Mutating a nanobody against phosphocarrier protein NPr

The target is phosphocarrier protein NPr: MTKFSLEIVNIKGLHARASAKLVEVVEGFDASAEVSKDGMSASGDSIMGLLMLAASKGSFIEVETDGPDADALAEALTALVANRFGEET

The starting binder is a nanobody (VHH): QLQLVETGGGLVKPGGSLRLSCVVSGFTVGKYLMAWVRQAPGKELEWVSSIHDLVGAIYYEDSVKGRFTISTDNAKNTLYLQMSSLKPEDTAVYYCARIRVLGTRSEIVHWGQGTQVTVSS

All structures and binding effects described here, however believable, are computed rather than measured. Residues are numbered sequentially along each chain, not by an antibody scheme.

The starting design sets all three of its binding loops, the CDRs, against a mostly helical face of NPr. In CDR1, Lys31 hydrogen-bonds to the backbone of target Gly28 and lies against target Phe29, while Tyr32 rests on target Ala72. CDR2 supplies much of the nonpolar contact: Val55 nestles among target Val25, Ala76, Ala79 and Leu80, and His52, Leu54 and Ala57 meet target Ala76, Phe29 and Asn83, respectively. In CDR3, Arg98 forms a salt bridge with target Glu75, which Arg100 also touches.

Each design below is made from the best one so far, the incumbent, and compared with it. Mutations always refer to the binder.

1. The first design carries p.Tyr32Trp + p.Ala57Gln, and the predicted effect is strongly negative. Tyr32 in CDR1 rests on target Ala72, and Ala57 in CDR2 on target Asn83, but with both enlarged the nanobody cannot be placed reliably. Crowding is a possible cause, though neither mutation can be blamed alone. The starting design remains the incumbent.

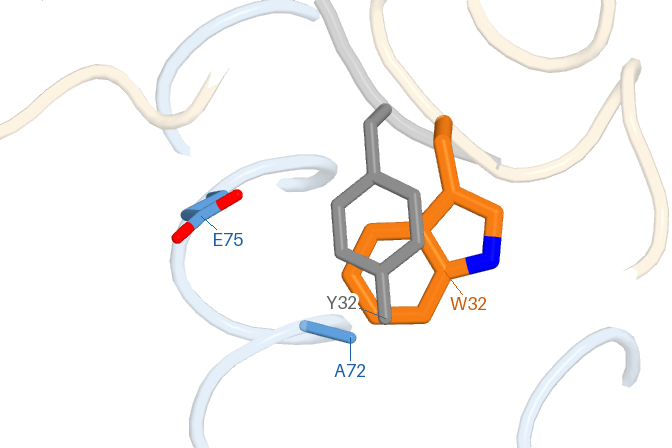
The p.Tyr32Trp site, with the old side chain in gray, the new one in orange, and target Ala72 and Glu75 in blue. In every panel, a dashed line is a polar contact in that particular model; the text follows the consensus of the predictions, so the two can differ.

2. On its own, p.Ala57Asp has a large negative predicted effect. The methyl group that meets target Asn83 gives way to a charged side chain, and no dependable binding arrangement emerges. A carboxylate is costly to strip of water, and this spot may offer neither the room nor a partner to compensate. Alanine stays.

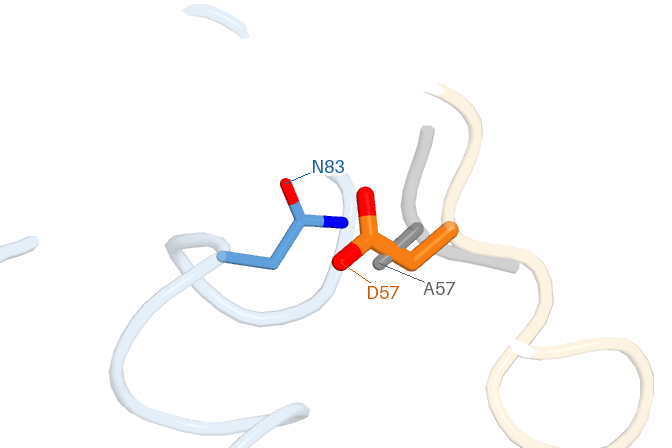
The p.Ala57Asp mutation beside target Asn83.

3. With p.Tyr59Phe in CDR2, the predicted effect is positive. Tyrosine only grazes target Ala79, Ala82 and Asn83, whereas phenylalanine settles against the latter two, perhaps because the ring can approach more closely without its hydroxyl. Elsewhere, binder His52 reaches target Ala79, and binder Lys31 trades its hydrogen bond to target Gly28 for a salt bridge with target Asp69. This design becomes the incumbent.

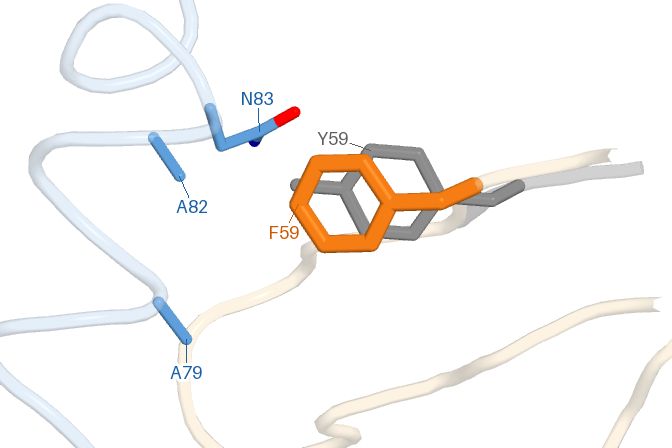
The p.Tyr59Phe mutation with target Ala79, Ala82 and Asn83.

4. Next comes p.His52Met + p.Val55Asp, whose predicted effect is sharply negative. In the incumbent's CDR2, His52 touches target Ala76 and Ala79, and Val55 sits among target Val25, Ala76 and Leu80. The mutant has no trustworthy placement and is dropped. Putting a charge into that nonpolar patch is a likely cause, although the methionine may contribute.

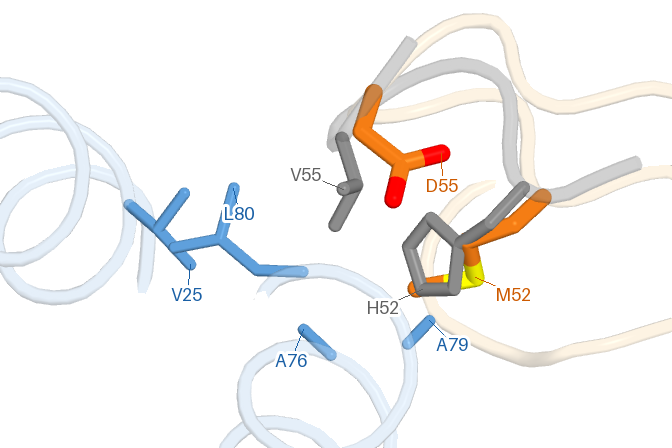
The p.His52Met + p.Val55Asp pair with target Val25, Ala76, Ala79 and Leu80.

5. In CDR3, p.Val101Ile gives a large positive predicted effect. Valine touches target Thr78 and hydrogen-bonds to it through its own backbone. Isoleucine lacks that bond but spans both Thr78 and Glu75, suggesting that its extra carbon usefully covers more of the target helix. Binder Leu54 also gains contact with target Val25, and binder Leu102 with target Thr2. The new incumbent carries Phe59 and Ile101.

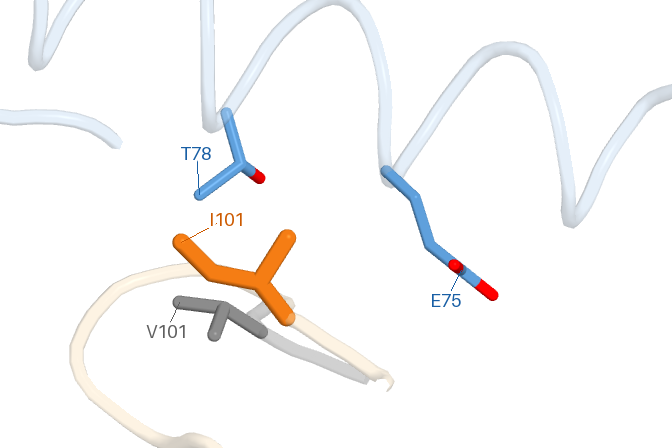
The p.Val101Ile mutation with target Glu75 and Thr78.

6. For p.Ala57Glu + p.Ile101Ala, the prediction is strongly negative. Ala57, next to target Asn83, becomes acidic, while position 101 loses the carbons that lie across target Glu75 and Thr78. The modelled complex becomes too uncertain to interpret. Either mutation could be responsible, and neither is kept.

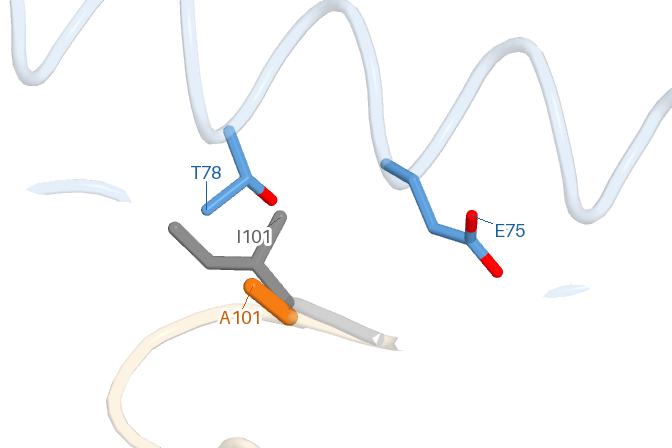
The p.Ile101Ala site with target Glu75 and Thr78.

7. A large negative effect is predicted for p.Ile101Arg. Arginine still lies against target Thr78 but loses isoleucine's contact with target Glu75, despite their opposite charges. Binder Arg100 gains a salt bridge to that glutamate, while binder Leu54 parts from target Val25. A compact nonpolar shape seems to matter more here than added positive charge, and the incumbent stands.

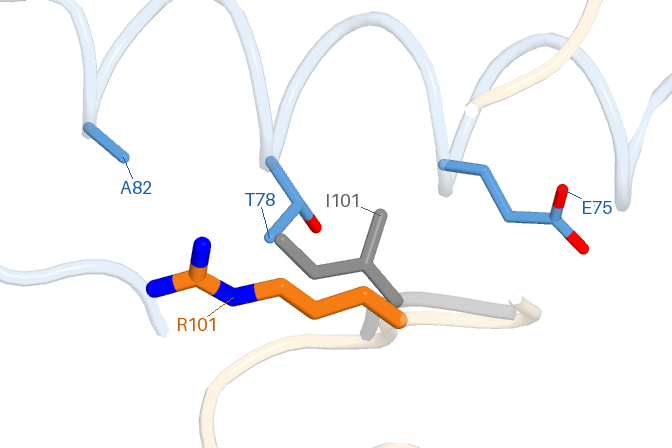
The p.Ile101Arg mutation with target Glu75, Thr78 and Ala82.

8. Combining p.Ile58Tyr + p.Leu102Tyr makes the predicted effect strongly negative. Position 58 in CDR2 only brushes target Asn83 with either side chain, and Tyr102 in CDR3 meets target Thr2, Phe4 and Ala74 just as leucine does. Binder Leu54 loses touch with target Val25, but the contacts otherwise do little to explain so large a setback. Both mutations are discarded.

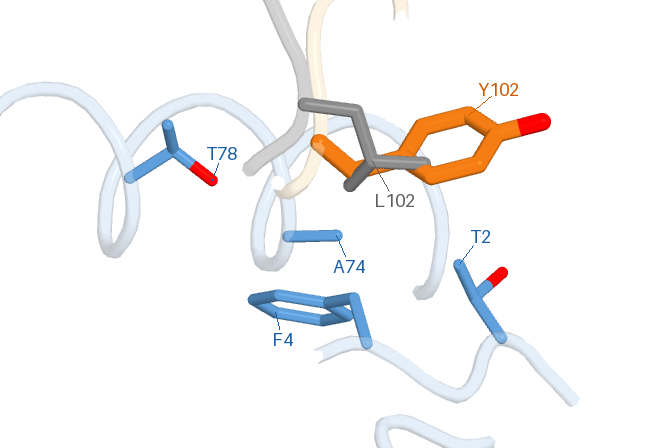
The p.Leu102Tyr site with target Thr2, Phe4, Ala74 and Thr78.

9. The predicted effect of p.Ile101Asn is negative by a wide margin. Asparagine only skims target Glu75 and Thr78, where isoleucine fits closely. Its polar amide is probably a poor substitute for a hydrocarbon against the threonine methyl and the glutamate's carbon stem. Ile101 is retained.

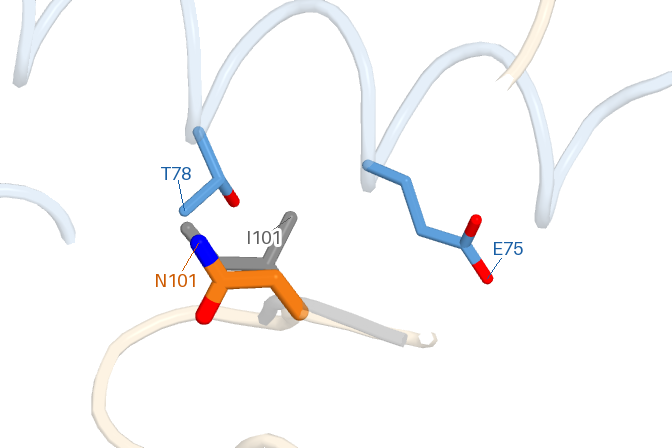
The p.Ile101Asn mutation with target Glu75 and Thr78.

10. The pair p.Thr28Pro + p.Phe59Arg has a positive predicted effect. Position 28 in CDR1 makes no lasting contact with NPr before or after, and Arg59 gives up phenylalanine's hold on target Ala82 and Asn83. Meanwhile binder Val55 regains target Ala79, and binder Lys31 returns from target Asp69 to the backbone of Gly28. Proline might stiffen its loop, but the contacts do not clearly explain the gain, and the credit cannot be divided. The incumbent now carries Pro28, Arg59 and Ile101.

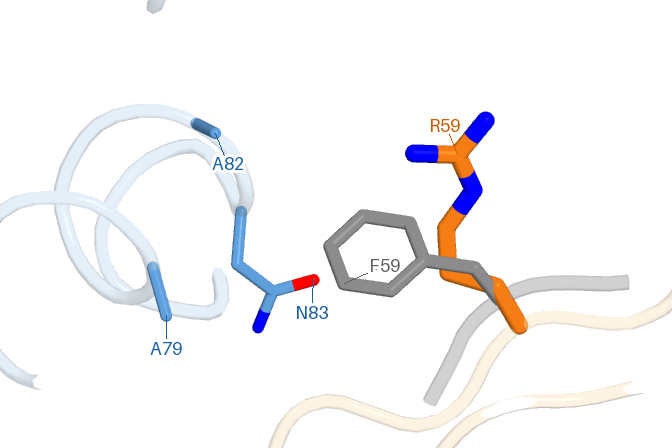
The p.Phe59Arg site with target Ala79, Ala82 and Asn83.

11. Introducing p.Val55Phe yields a strongly negative prediction. Valine fits among target Val25, Ala76, Ala79 and Leu80, whereas the phenylalanine design finds no convincing way to sit on NPr. Being hydrophobic is evidently not enough, and the ring may be too bulky for this patch. Valine stays.

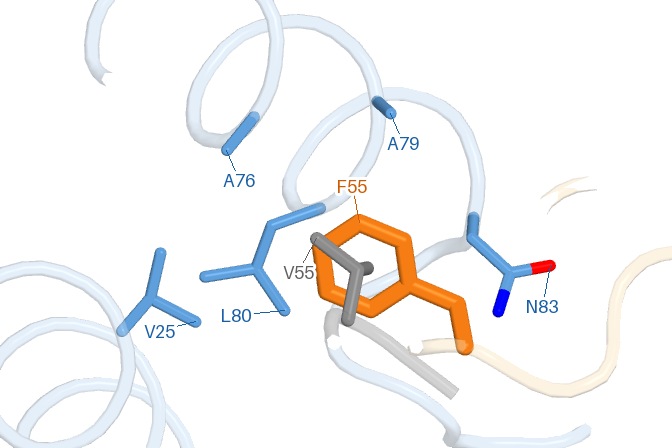
The p.Val55Phe mutation with target Val25, Ala76, Ala79, Leu80 and Asn83.

12. With p.Tyr32Leu + p.Leu102Phe, the predicted effect is large and negative. Leu32 scarcely reaches target Ala72 and Glu75, whereas tyrosine rests against the alanine. Phe102 keeps target Thr2 and Ala74 but exchanges Phe4 for Asp71 and Glu75, and binder Phe27 picks up target Asp69 and Ala72. The new contacts, many with acidic residues, may be poor replacements for those lost. The incumbent is unchanged.

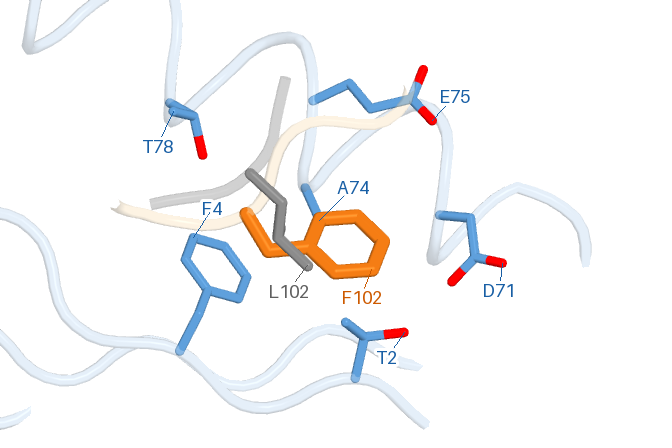
The p.Leu102Phe site with target Thr2, Phe4, Asp71, Ala74, Glu75 and Thr78.

13. The prediction for p.Ile101Ala + p.Arg105Ser is sharply negative. Alanine makes only glancing contact with target Glu75 and Thr78, although binder Arg100 gains a salt bridge to the glutamate. Position 105, also in CDR3, has no persistent contact with NPr in either form. Suspicion therefore falls on the shortened residue 101, but this pair does not isolate it. Neither mutation is carried forward.

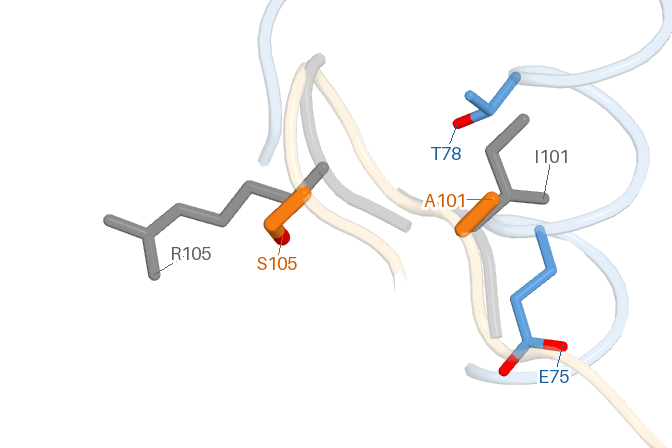
The p.Ile101Ala + p.Arg105Ser pair with target Glu75 and Thr78.

14. Alone, p.Ala57Asn produces a strongly negative predicted effect. Asparagine stays against target Asn83 and adds a hydrogen bond to the backbone of target Ala79, while the backbone of binder Gly56 bonds to target Asn83. These contacts do not explain the loss. Possibly the new bonds fail to repay the cost of fitting in a larger polar group. The incumbent keeps Ala57.

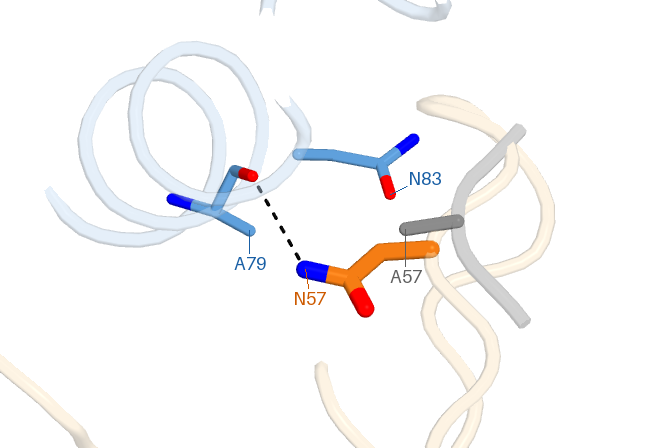
The p.Ala57Asn mutation with target Ala79 and Asn83.

15. When p.Ile101Ala is made by itself, the predicted effect is strongly negative. As in design 13, contact with target Glu75 and Thr78 fades, and binder Arg100 forms its salt bridge with the glutamate. Trimming the isoleucine is thus enough to do the damage with Arg105 intact, and the added ion pair does not make up for it. The incumbent holds.

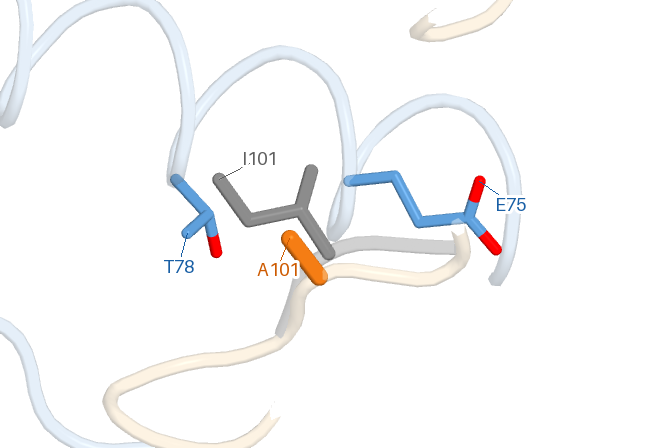
The single p.Ile101Ala mutation with target Glu75 and Thr78.

16. For p.Val55Ile + p.Ile99Leu, a large negative effect is predicted. Ile55 keeps target Val25, Ala79 and Leu80 but loses Ala76. In CDR3, residue 99 remains at the fringe of target Glu75, while binder Ile101 loses that glutamate and gains target Ala79. Even these conservative changes seem to shift how the loops sit on the helix, though either could be the cause. Both are set aside.

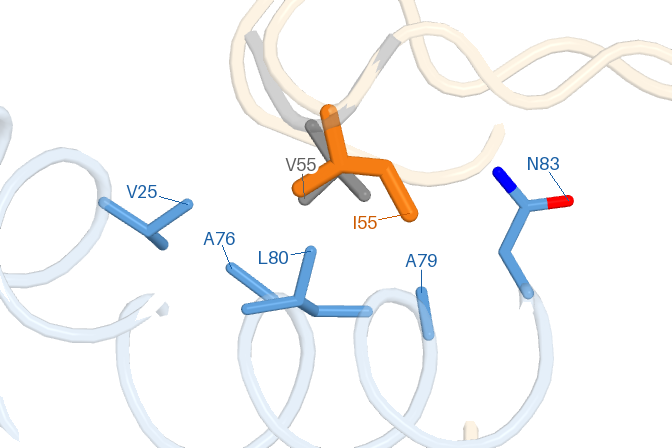
The p.Val55Ile site with target Val25, Ala76, Ala79, Leu80 and Asn83.

17. The design with p.Val55Met + p.Arg100Tyr has a strongly negative predicted effect. A longer, flexible chain replaces valine among target Val25, Ala76, Ala79 and Leu80, and a neutral ring replaces the arginine beside target Glu75. No reliable complex results. Poor fit at position 55 and lost charge at position 100 are both plausible causes, and the incumbent remains.

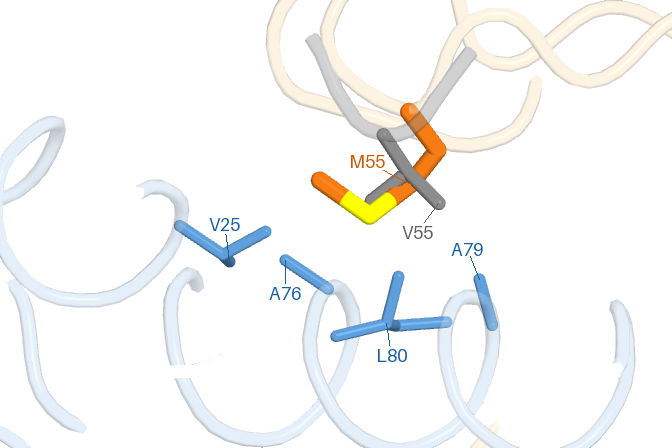
The p.Val55Met site with target Val25, Ala76, Ala79 and Leu80.

The best overall is design 10, which differs from the start by p.Thr28Pro + p.Tyr59Arg + p.Val101Ile: QLQLVETGGGLVKPGGSLRLSCVVSGFPVGKYLMAWVRQAPGKELEWVSSIHDLVGAIRYEDSVKGRFTISTDNAKNTLYLQMSSLKPEDTAVYYCARIRILGTRSEIVHWGQGTQVTVSS

Relative to the starting design, the combined predicted effect is strongly positive, and the interface is modelled with confidence.

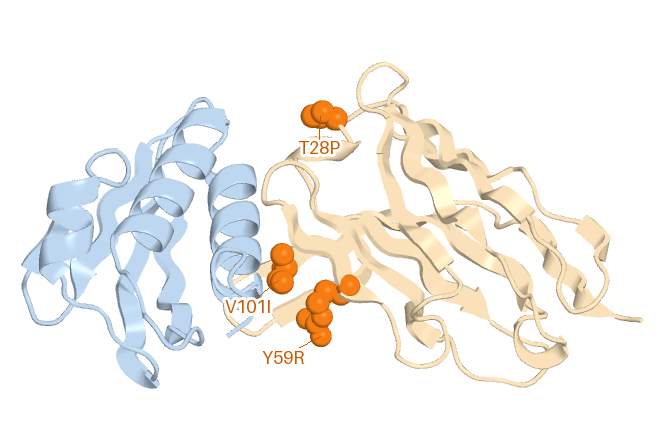
The whole final complex, with NPr in pale blue, the nanobody in pale orange, and the side chains that differ from the start as orange spheres.

Against this face of NPr, the predictions favor closely fitting aliphatic side chains. The clearest case is isoleucine at binder position 101, lying across target Glu75 and Thr78, where valine, alanine, asparagine and arginine all fare much worse. They also favor valine at 55 in the patch formed by target Val25, Ala76, Ala79 and Leu80, and a small alanine at 57 beside target Asn83. Leucine at 102 appears to suit target Thr2, Phe4 and Ala74, though its aromatic replacements come only in paired mutations.

Around these, the favored design keeps Lys31 at target Gly28 and Phe29, Tyr32 on target Ala72, His52 on target Ala76 and Leu54 on target Phe29. Binder Arg98 supplies a salt bridge to target Glu75, and the backbone of binder Gly103 hydrogen-bonds to target Thr78. Binder Pro28 and Arg59 are favored as a pair, without steadily touching NPr.

The predictions argue against larger polar or acidic residues at 57, an aromatic ring at 55, and short or polar side chains at 101. With less certainty, they also disfavor charge or extra length at 55. An added hydrogen bond or salt bridge is no assurance of better predicted binding, especially when it comes at the expense of nonpolar fit.